The target is an HNH domain-containing protein from Cytophagales.

Target sequence: MTGKWSKKSWTGESSAFYQTTKWKNFRKKIIEETPLCELCSQYGFVNAGKIADHIIPRSICEDLEYEVDNIQILCEDFEGGTNCHSQKTAQSRNIKLIESFIDEMENGKLQYICTEKKKKKLFELLKEKGLK

Starting nanobody, numbered sequentially along the chain: QVQLQESGGGLVQAGGSLRLSCAASGNVSSISIMGWYRQAPGKEREFVAGIGSRGANYADSVKGRFTISRDNAKNTVYLQMNSLKPEDTAVYYCAAVLIQDGENYWGQGTQVTVSS

Here is the predicted structure of the unmutated complex.
């Protein structure tokens, strides 16, 4: 893990990352322990977890890609159900800088992008890493 | 801070029925979802059924045969299991998800064995 690449050279959203054995094993462990959509569950809906979502996307901060506190389990239903992953992505797709993402999570349009417990843990992680 | 106690497992012949119970204690006002998972030997744990304030959901393999219900006064969920098949043999775990929490809290499990 390096974190030294240039912002201009980051292509970030490569599907190759998600095909690695390391990622697949990491995702499998998290879903085994948290098998339901976390956002749906906090509102009393029971929906299957499909996506291990990076709360702060890899395109914004790759150094957080294997941090459990930056991962949440969301539903995704291509057959017409609840789409928490798609809704999360739409809310945040125009934010490109980590400082802006953090600010929007605290004070802007991203205040409800994850559960309150996950946000608290993520902010503790960010402070530990000197990013908040 | 939430404890879950399963009961009602046992040995039953194919085509029979069982009713599982899971009583919650501790900080029960914080529970958003309660549900059931199962794990057969050599297999991954799988979702069976769950119930929250906005309704219930079931795995496809049990729809029409299993019914989840909740008694909020007793903080207890039930899994009525009908038309049981040998494939339903597993350890059944009760689980709870707390409000503002993304993680499951697990019971100890109860064995269900369906014989032919």
């Amino acid at each position: 893990m390096t974190g030294k690449w240039s912002k201009k050279s980051w292509t970030g959203e490569s599907s190759a990352f998600y095909q690695t054995t390391k990622w697949k094993n990491f995702r499998k462990k998290i879903i085994e322990e948290t098998p339901l959509c976390e956002l749906c569950s906090q509102y009393g809906f029971v929906n299957a977890g499909k996506i291990a979502d990076h709360i702060i996307p890899r395109s914004i901060c790759e150094d957080l890609e294997y941090e459990v506190d930056n991962i949440q389990i969301l539903c995704e239903d291509f057959e017409g159900g609840t789409n928490c992953h798609s809704q999360k992505t739409a809310q945040s797709r125009n934010i490109k800088l980590i400082e802006s993402f953090i600010d929007e999570m605290e004070n802007g349009k991203l205040q409800y992008i994850c559960t309150e417990k996950k946000k608290k843990k993520l902010f503790e992680l960010l402070k530990e890493k000197g990013l908040k | 801070q939430v404890q879950l106690q399963e009961s009602g497992g046992g040995l039953v012949q194919a085509g029979g029925s069982l009713r599982l119970s899971c009583a919650a204690s501790g900080n029960v006002s914080s529970i958003s979802i309660m549900g059931w998972y199962r794990q057969a030997p050599g297999k991954e744990r799988e979702f069976v059924a769950g119930i929250g304030s906005r309704g219930a959901n079931y795995a496809d393999s049990v729809k029409g045969r299993f019914t989840i219900s909740r008694d909020n006064a007793k903080n207890t969920v039930y899994l009525q299991m009908n038309s049981l098949k040998p494939e339903d043999t597993a350890v059944y775990y009760c689980a709870a998800v707390l409000i503002q929490d993304g993680e499951n809290y697990w019971g100890q499990g109860t064995q269900v064995t369906v014989s032919s």

Every structure, and every gain, loss or lack of change, is computed rather than measured.

## Design 1

We begin in CDR2 with R54K/N57D/Y58M. Binder Arg54 rests on target Gly44 and Phe45, with a backbone hydrogen bond to Gly44. Asn57 lies against target Val46 and hydrogen-bonds to its backbone, while Tyr58 has no lasting contact.

The combination scores above the start and becomes the working design. Lys54 keeps arginine's contacts, and Met58 grazes target Trp5. Asp57 trades the hydrogen bond to Val46 for one to Trp5, packs against both, and forms a salt bridge with target Lys4. Elsewhere, binder Phe47 and Arg45 reach target Trp5 and Lys7, respectively, while Glu103 loses its bridge to target Lys117. Pairing an acid with the target's basic N-terminal stretch plausibly helps, though no mutation is tested alone.

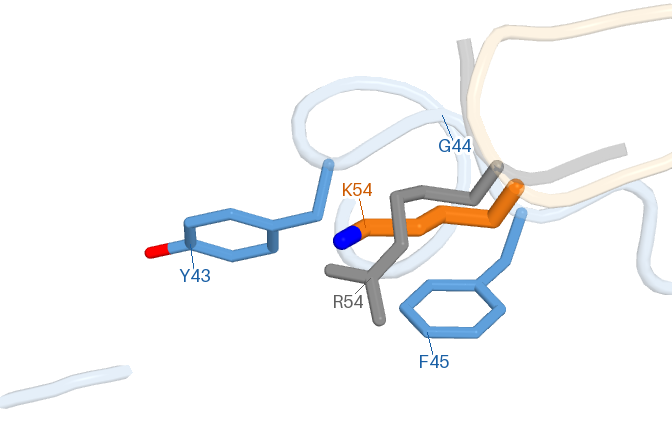
R54K beside target Tyr43, Gly44 and Phe45, with the old side chain gray, the new one orange and target residues blue. Each close-up shows one of several predicted models, with close polar atoms joined by dashes; some don't hold up in repeat predictions, and the text doesn't count them.

## Design 2

Next comes D57E/E103D/N104D. Asp57 engages target Lys4, Trp5 and Val46, Glu103 pairs with target Lys118 and Lys121, and Asn104 leans on target Pro35.

This is predicted to be very harmful, and no reliable binding pose emerges. Positions 57 and 103 keep their charge but change their reach, which may misalign the salt bridges. The new charge beside proline is another suspect.

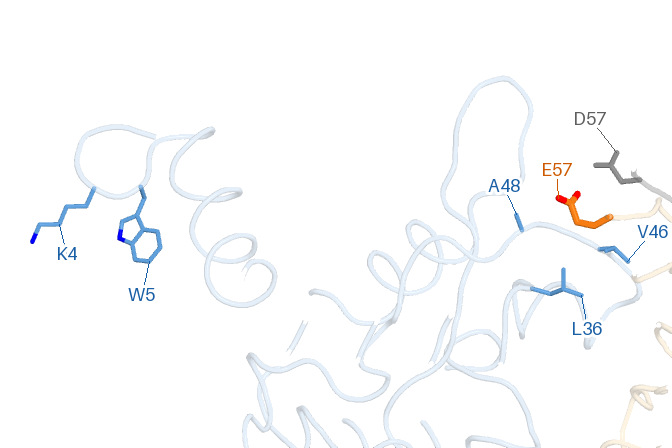
D57E near target Lys4, Trp5 and Val46.

## Design 3

In S32Y/K54Y/G102L, Ser32 starts out hydrogen-bonded to the backbone of target Ser41 and Gly44. Lys54 lies on target Gly44 and Phe45, and Gly102 brushes target Thr34, Glu38 and Thr115.

The result scores far below the working design, with its placement uncertain. Bulky side chains may not fit where serine and glycine approach the target.

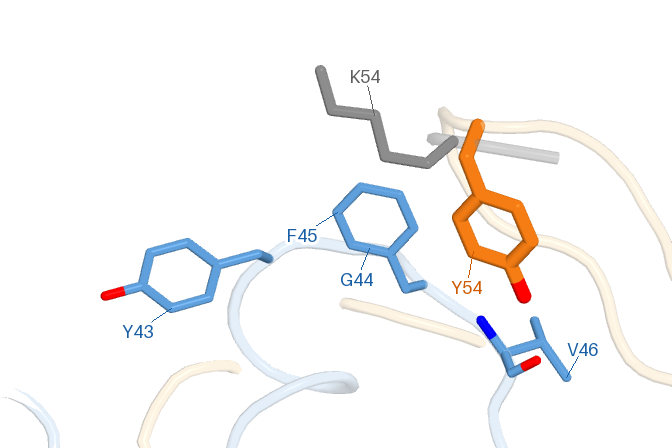
K54Y laid onto the earlier pose, beside target Gly44 and Phe45.

## Design 4

S32H/G102F/E103S changes that same serine and glycine, along with the glutamate that pairs with target Lys118 and Lys121.

Together they are predicted to be strongly harmful, leaving no dependable pose. The rings could crowd the interface, and serine cannot supply glutamate's negative charge.

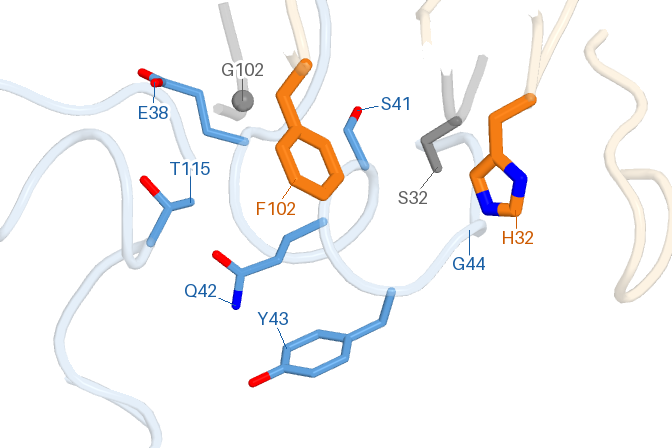
S32H/G102F with target Glu38, Ser41, Gly44 and Thr115.

## Design 5

Now take K54H/M58L/N104D. Lys54 sits against target Gly44 and Phe45, Met58 skims target Trp5, and Asn104 meets target Pro35.

We land far below the working design, without a trustworthy complex to inspect. As in design 2, a charge against nonpolar proline could be costly, but N104D never appears alone.

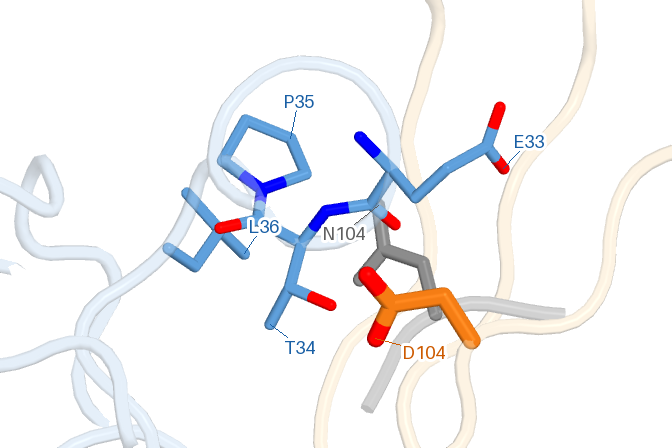
N104D overlaid on the earlier pose, near target Glu33 and Pro35.

## Design 6

S32A/I33S/N104S alters Ser32, bonded to the target backbone, Ile33, nestled against target Ser41, Gly44 and Val46, and Asn104, beside target Pro35.

This set is predicted to be very harmful, and its binding geometry is unresolved. Alanine lacks serine's hydroxyl, and serine lacks isoleucine's nonpolar bulk, so CDR1 probably loses both hydrogen bonding and packing.

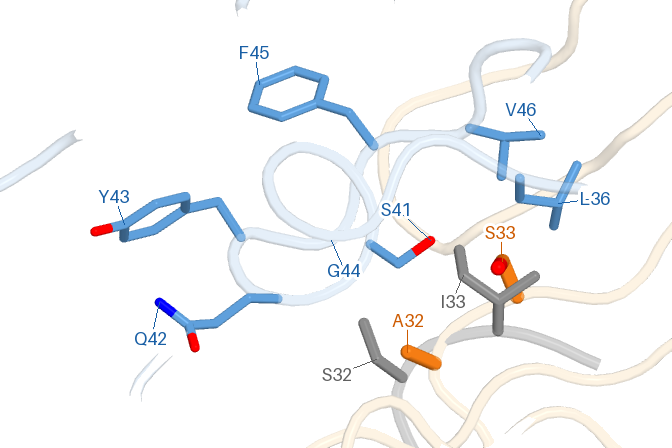
S32A/I33S facing target Ser41, Gly44 and Val46.

## Design 7

Consider G50Y/K54H/G102D. Gly50 just reaches target Val46, Lys54 contacts target Gly44 and Phase45's ring position, Phe45, and Gly102 lightly meets target Thr34, Glu38 and Thr115.

It scores far below the working design and cannot be placed with confidence. Tyrosine may lack room at 50, and aspartate may repel target Glu38.

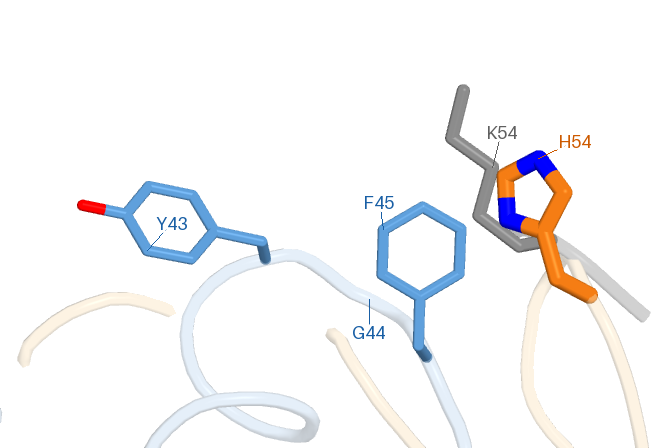
K54H next to target Tyr43, Gly44 and Phe45.

## Design 8

I33A/G55I/D57E surrounds target Val46. Binder Ile33 and Asp57 press against it and Gly55 grazes it, while Asp57 also bonds to target Lys4 and Trp5.

The mutations are predicted to be severely harmful, with no convincing pose. Perhaps alanine leaves a gap while isoleucine and glutamate overfill their sites.

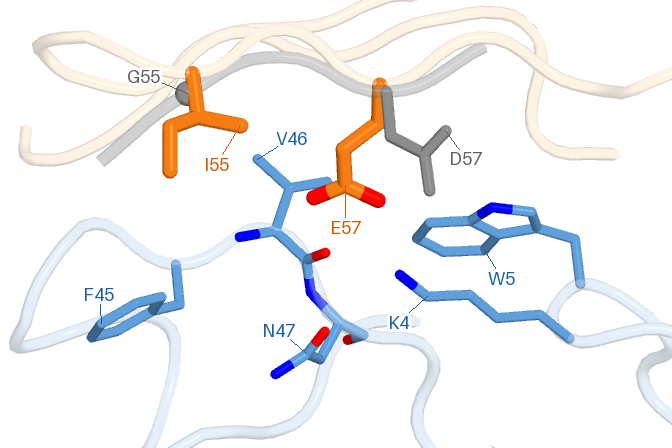
G55I/D57E placed on the earlier pose, with target Lys4, Trp5 and Val46.

## Design 9

We turn to I33L/S53G/Y105D. Ile33 fits against target Ser41, Gly44 and Val46, Ser53 skims target Tyr43 and Gly44, and Tyr105 hydrogen-bonds to target Lys117.

This design falls far below the working design. With no reliable pose, contacts cannot tell us why, though leucine's different branching or a looser CDR2 might contribute.

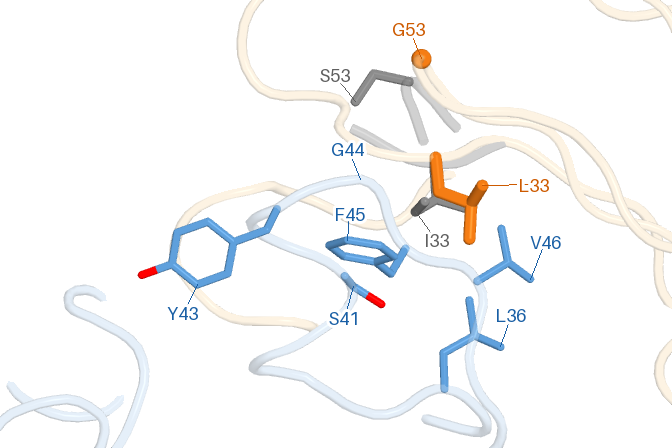
I33L/S53G superimposed on the earlier pose, by target Ser41, Tyr43, Gly44 and Val46.

## Design 10

S32Y/G50L/K54N replaces Ser32 and Lys54, both hydrogen-bonded to target Gly44, and Gly50, in faint contact with target Val46.

The effect is predicted to be very harmful, and the nanobody finds no clear position. Crowding at the formerly small residues 32 and 50 is a reasonable guess.

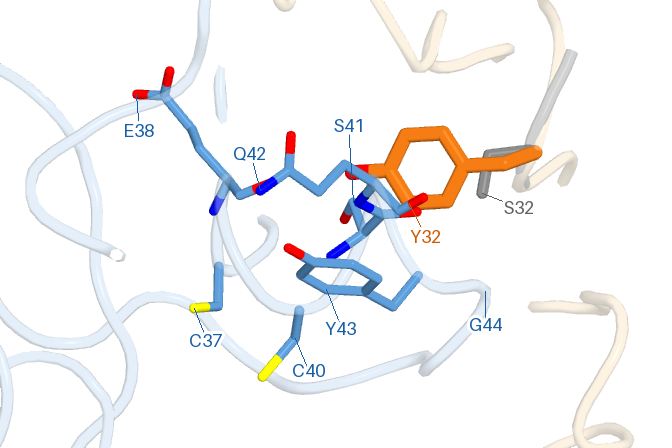
S32Y laid onto the earlier pose, near target Ser41, Gln42 and Gly44.

## Design 11

K54R/M58Y/Q100G restores the starting residues at 54 and 58 and removes a CDR3 side chain. Beforehand, Lys54 contacts target Gly44 and Phe45, Met58 brushes target Trp5, and Gln100 bonds backbone to backbone with target Lys117.

This scores far above the working design and replaces it. All those contacts persist. The backbones of binder Gly100 and Leu98 now hydrogen-bond to target Gln42, and Ser53 gains a backbone bond to target Gly44. Glycine's flexibility may let CDR3 settle closer, although the reversions could share the credit.

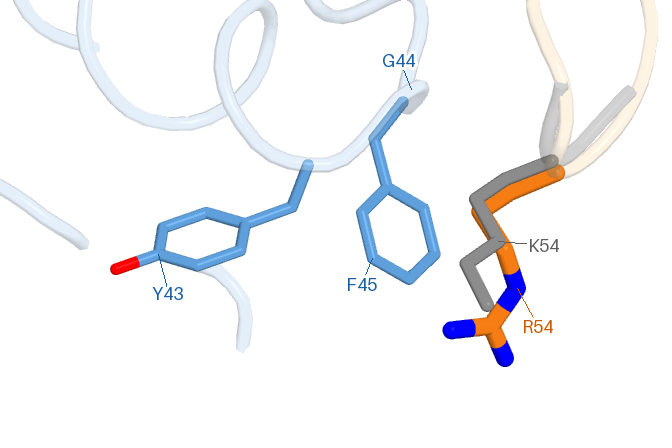
K54R alongside target Tyr43, Gly44 and Phe45.

## Design 12

From there we try S32A/I33V/G100P. Ser32 bonds to target Ser41, Ile33 sits among target Leu36, Ser41, Gly44 and Val46, and the Gly100 backbone bonds to target Gln42 and Lys117.

The trio is predicted to be highly harmful and yields no credible pose. Proline restricts the backbone and lacks an amide hydrogen, which could disrupt CDR3's bonds. Trimming CDR1 may add to the cost.

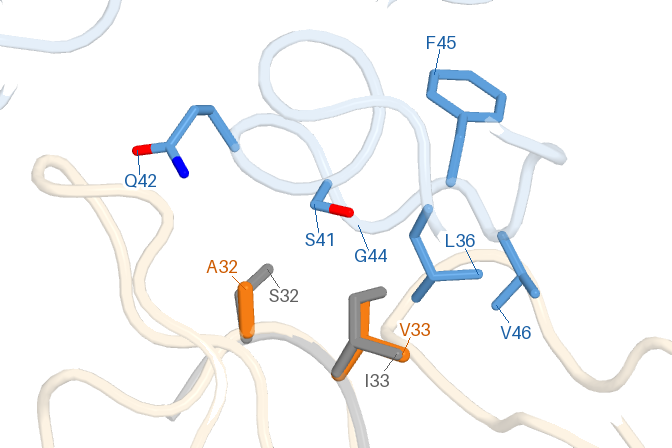
S32A/I33V overlaid on the earlier pose, against target Leu36, Ser41 and Val46.

## Design 13

With G55K/Y58R/D101I, we change Gly55, lightly touching target Gly44 and Val46, Tyr58, grazing target Trp5, and Asp101, salt-bridged to target Lys117.

It scores far below the working design, and its orientation is uncertain. Removing an acid and adding positive charges probably suits this lysine-rich site poorly.

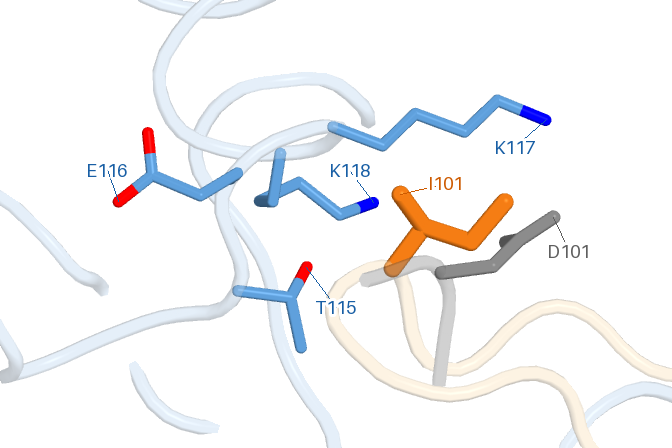
D101I set on the earlier pose, near target Glu116, Lys117 and Lys118.

## Design 14

D57E/G100A/D101H involves Asp57 and Asp101, paired with target Lys4 and Lys117 respectively, and Gly100, bonded to target Gln42 and Lys117.

These mutations are predicted to be very harmful, with no dependable structure of the complex. Histidine likely forfeits a salt bridge, and alanine may hinder the loop's approach. Every design with Glu57 fares badly, but each carries other mutations too.

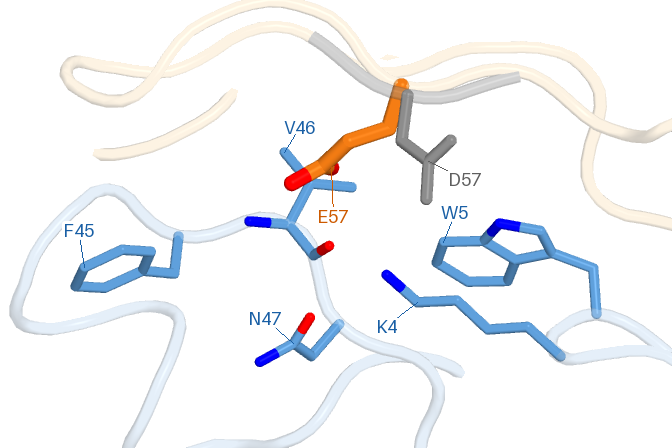
D57E placed on the earlier pose, beside target Lys4, Trp5 and Val46.

## Design 15

In S32T/G102K/N104H, the old Ser32 bonds to target Ser41, Gly102 skims target Thr34, Glu38, Gln42 and Thr115, and Asn104 rests on target Pro35.

The design scores far below the working design, without a settled pose. Each replacement is larger, so crowding may outweigh any attraction between lysine and target Glu38.

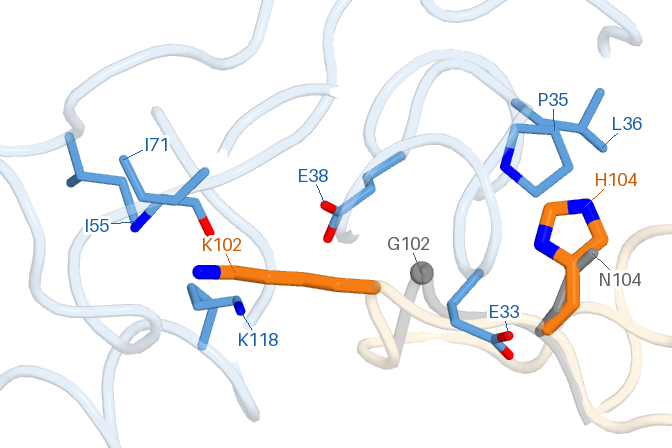
G102K/N104H laid onto the earlier pose, with target Glu33, Pro35, Glu38 and Lys118.

## What the predictions favor

The best overall is design 11, which scores far above the start and differs from it only by N57D/Q100G.

Its sequence: QVQLQESGGGLVQAGGSLRLSCAASGNVSSISIMGWYRQAPGKEREFVAGIGSRGADYADSVKGRFTISRDNAKNTVYLQMNSLKPEDTAVYYCAAVLIGDGENYWGQGTQVTVSS

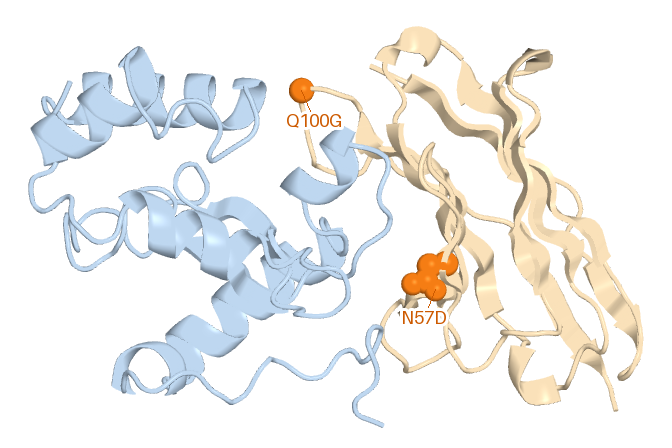
The whole final complex, with the target pale blue, the binder pale orange and N57D/Q100G as orange spheres.

The predictions favor a binder that follows the target closely from Ser41 to Val46. That means a small hydrogen-bonding serine at 32, a nonpolar isoleucine at 33, backbone bonds from 53 and 54, and a flexible glycine at 100.

Around this center, they favor acids facing lysines: binder Asp57, Asp101 and Glu103 meet target Lys4, Lys117 and Lys118, respectively. The framework, never mutated here, also contributes. Its aromatic Tyr37 and Trp106 cover target Pro35, Phe47 covers target Trp5 and Val46, Glu44 pairs with target Lys7 and Lys28, and Arg45 with target Glu33.

They disfavor designs that add bulk at binder positions 32, 50, 55 or 102, reshape Ile33, replace Asn104, or alter the length or charge of the loop acids. Because the mutations always come in groups, these cautions are firmer for the combinations than for any single residue.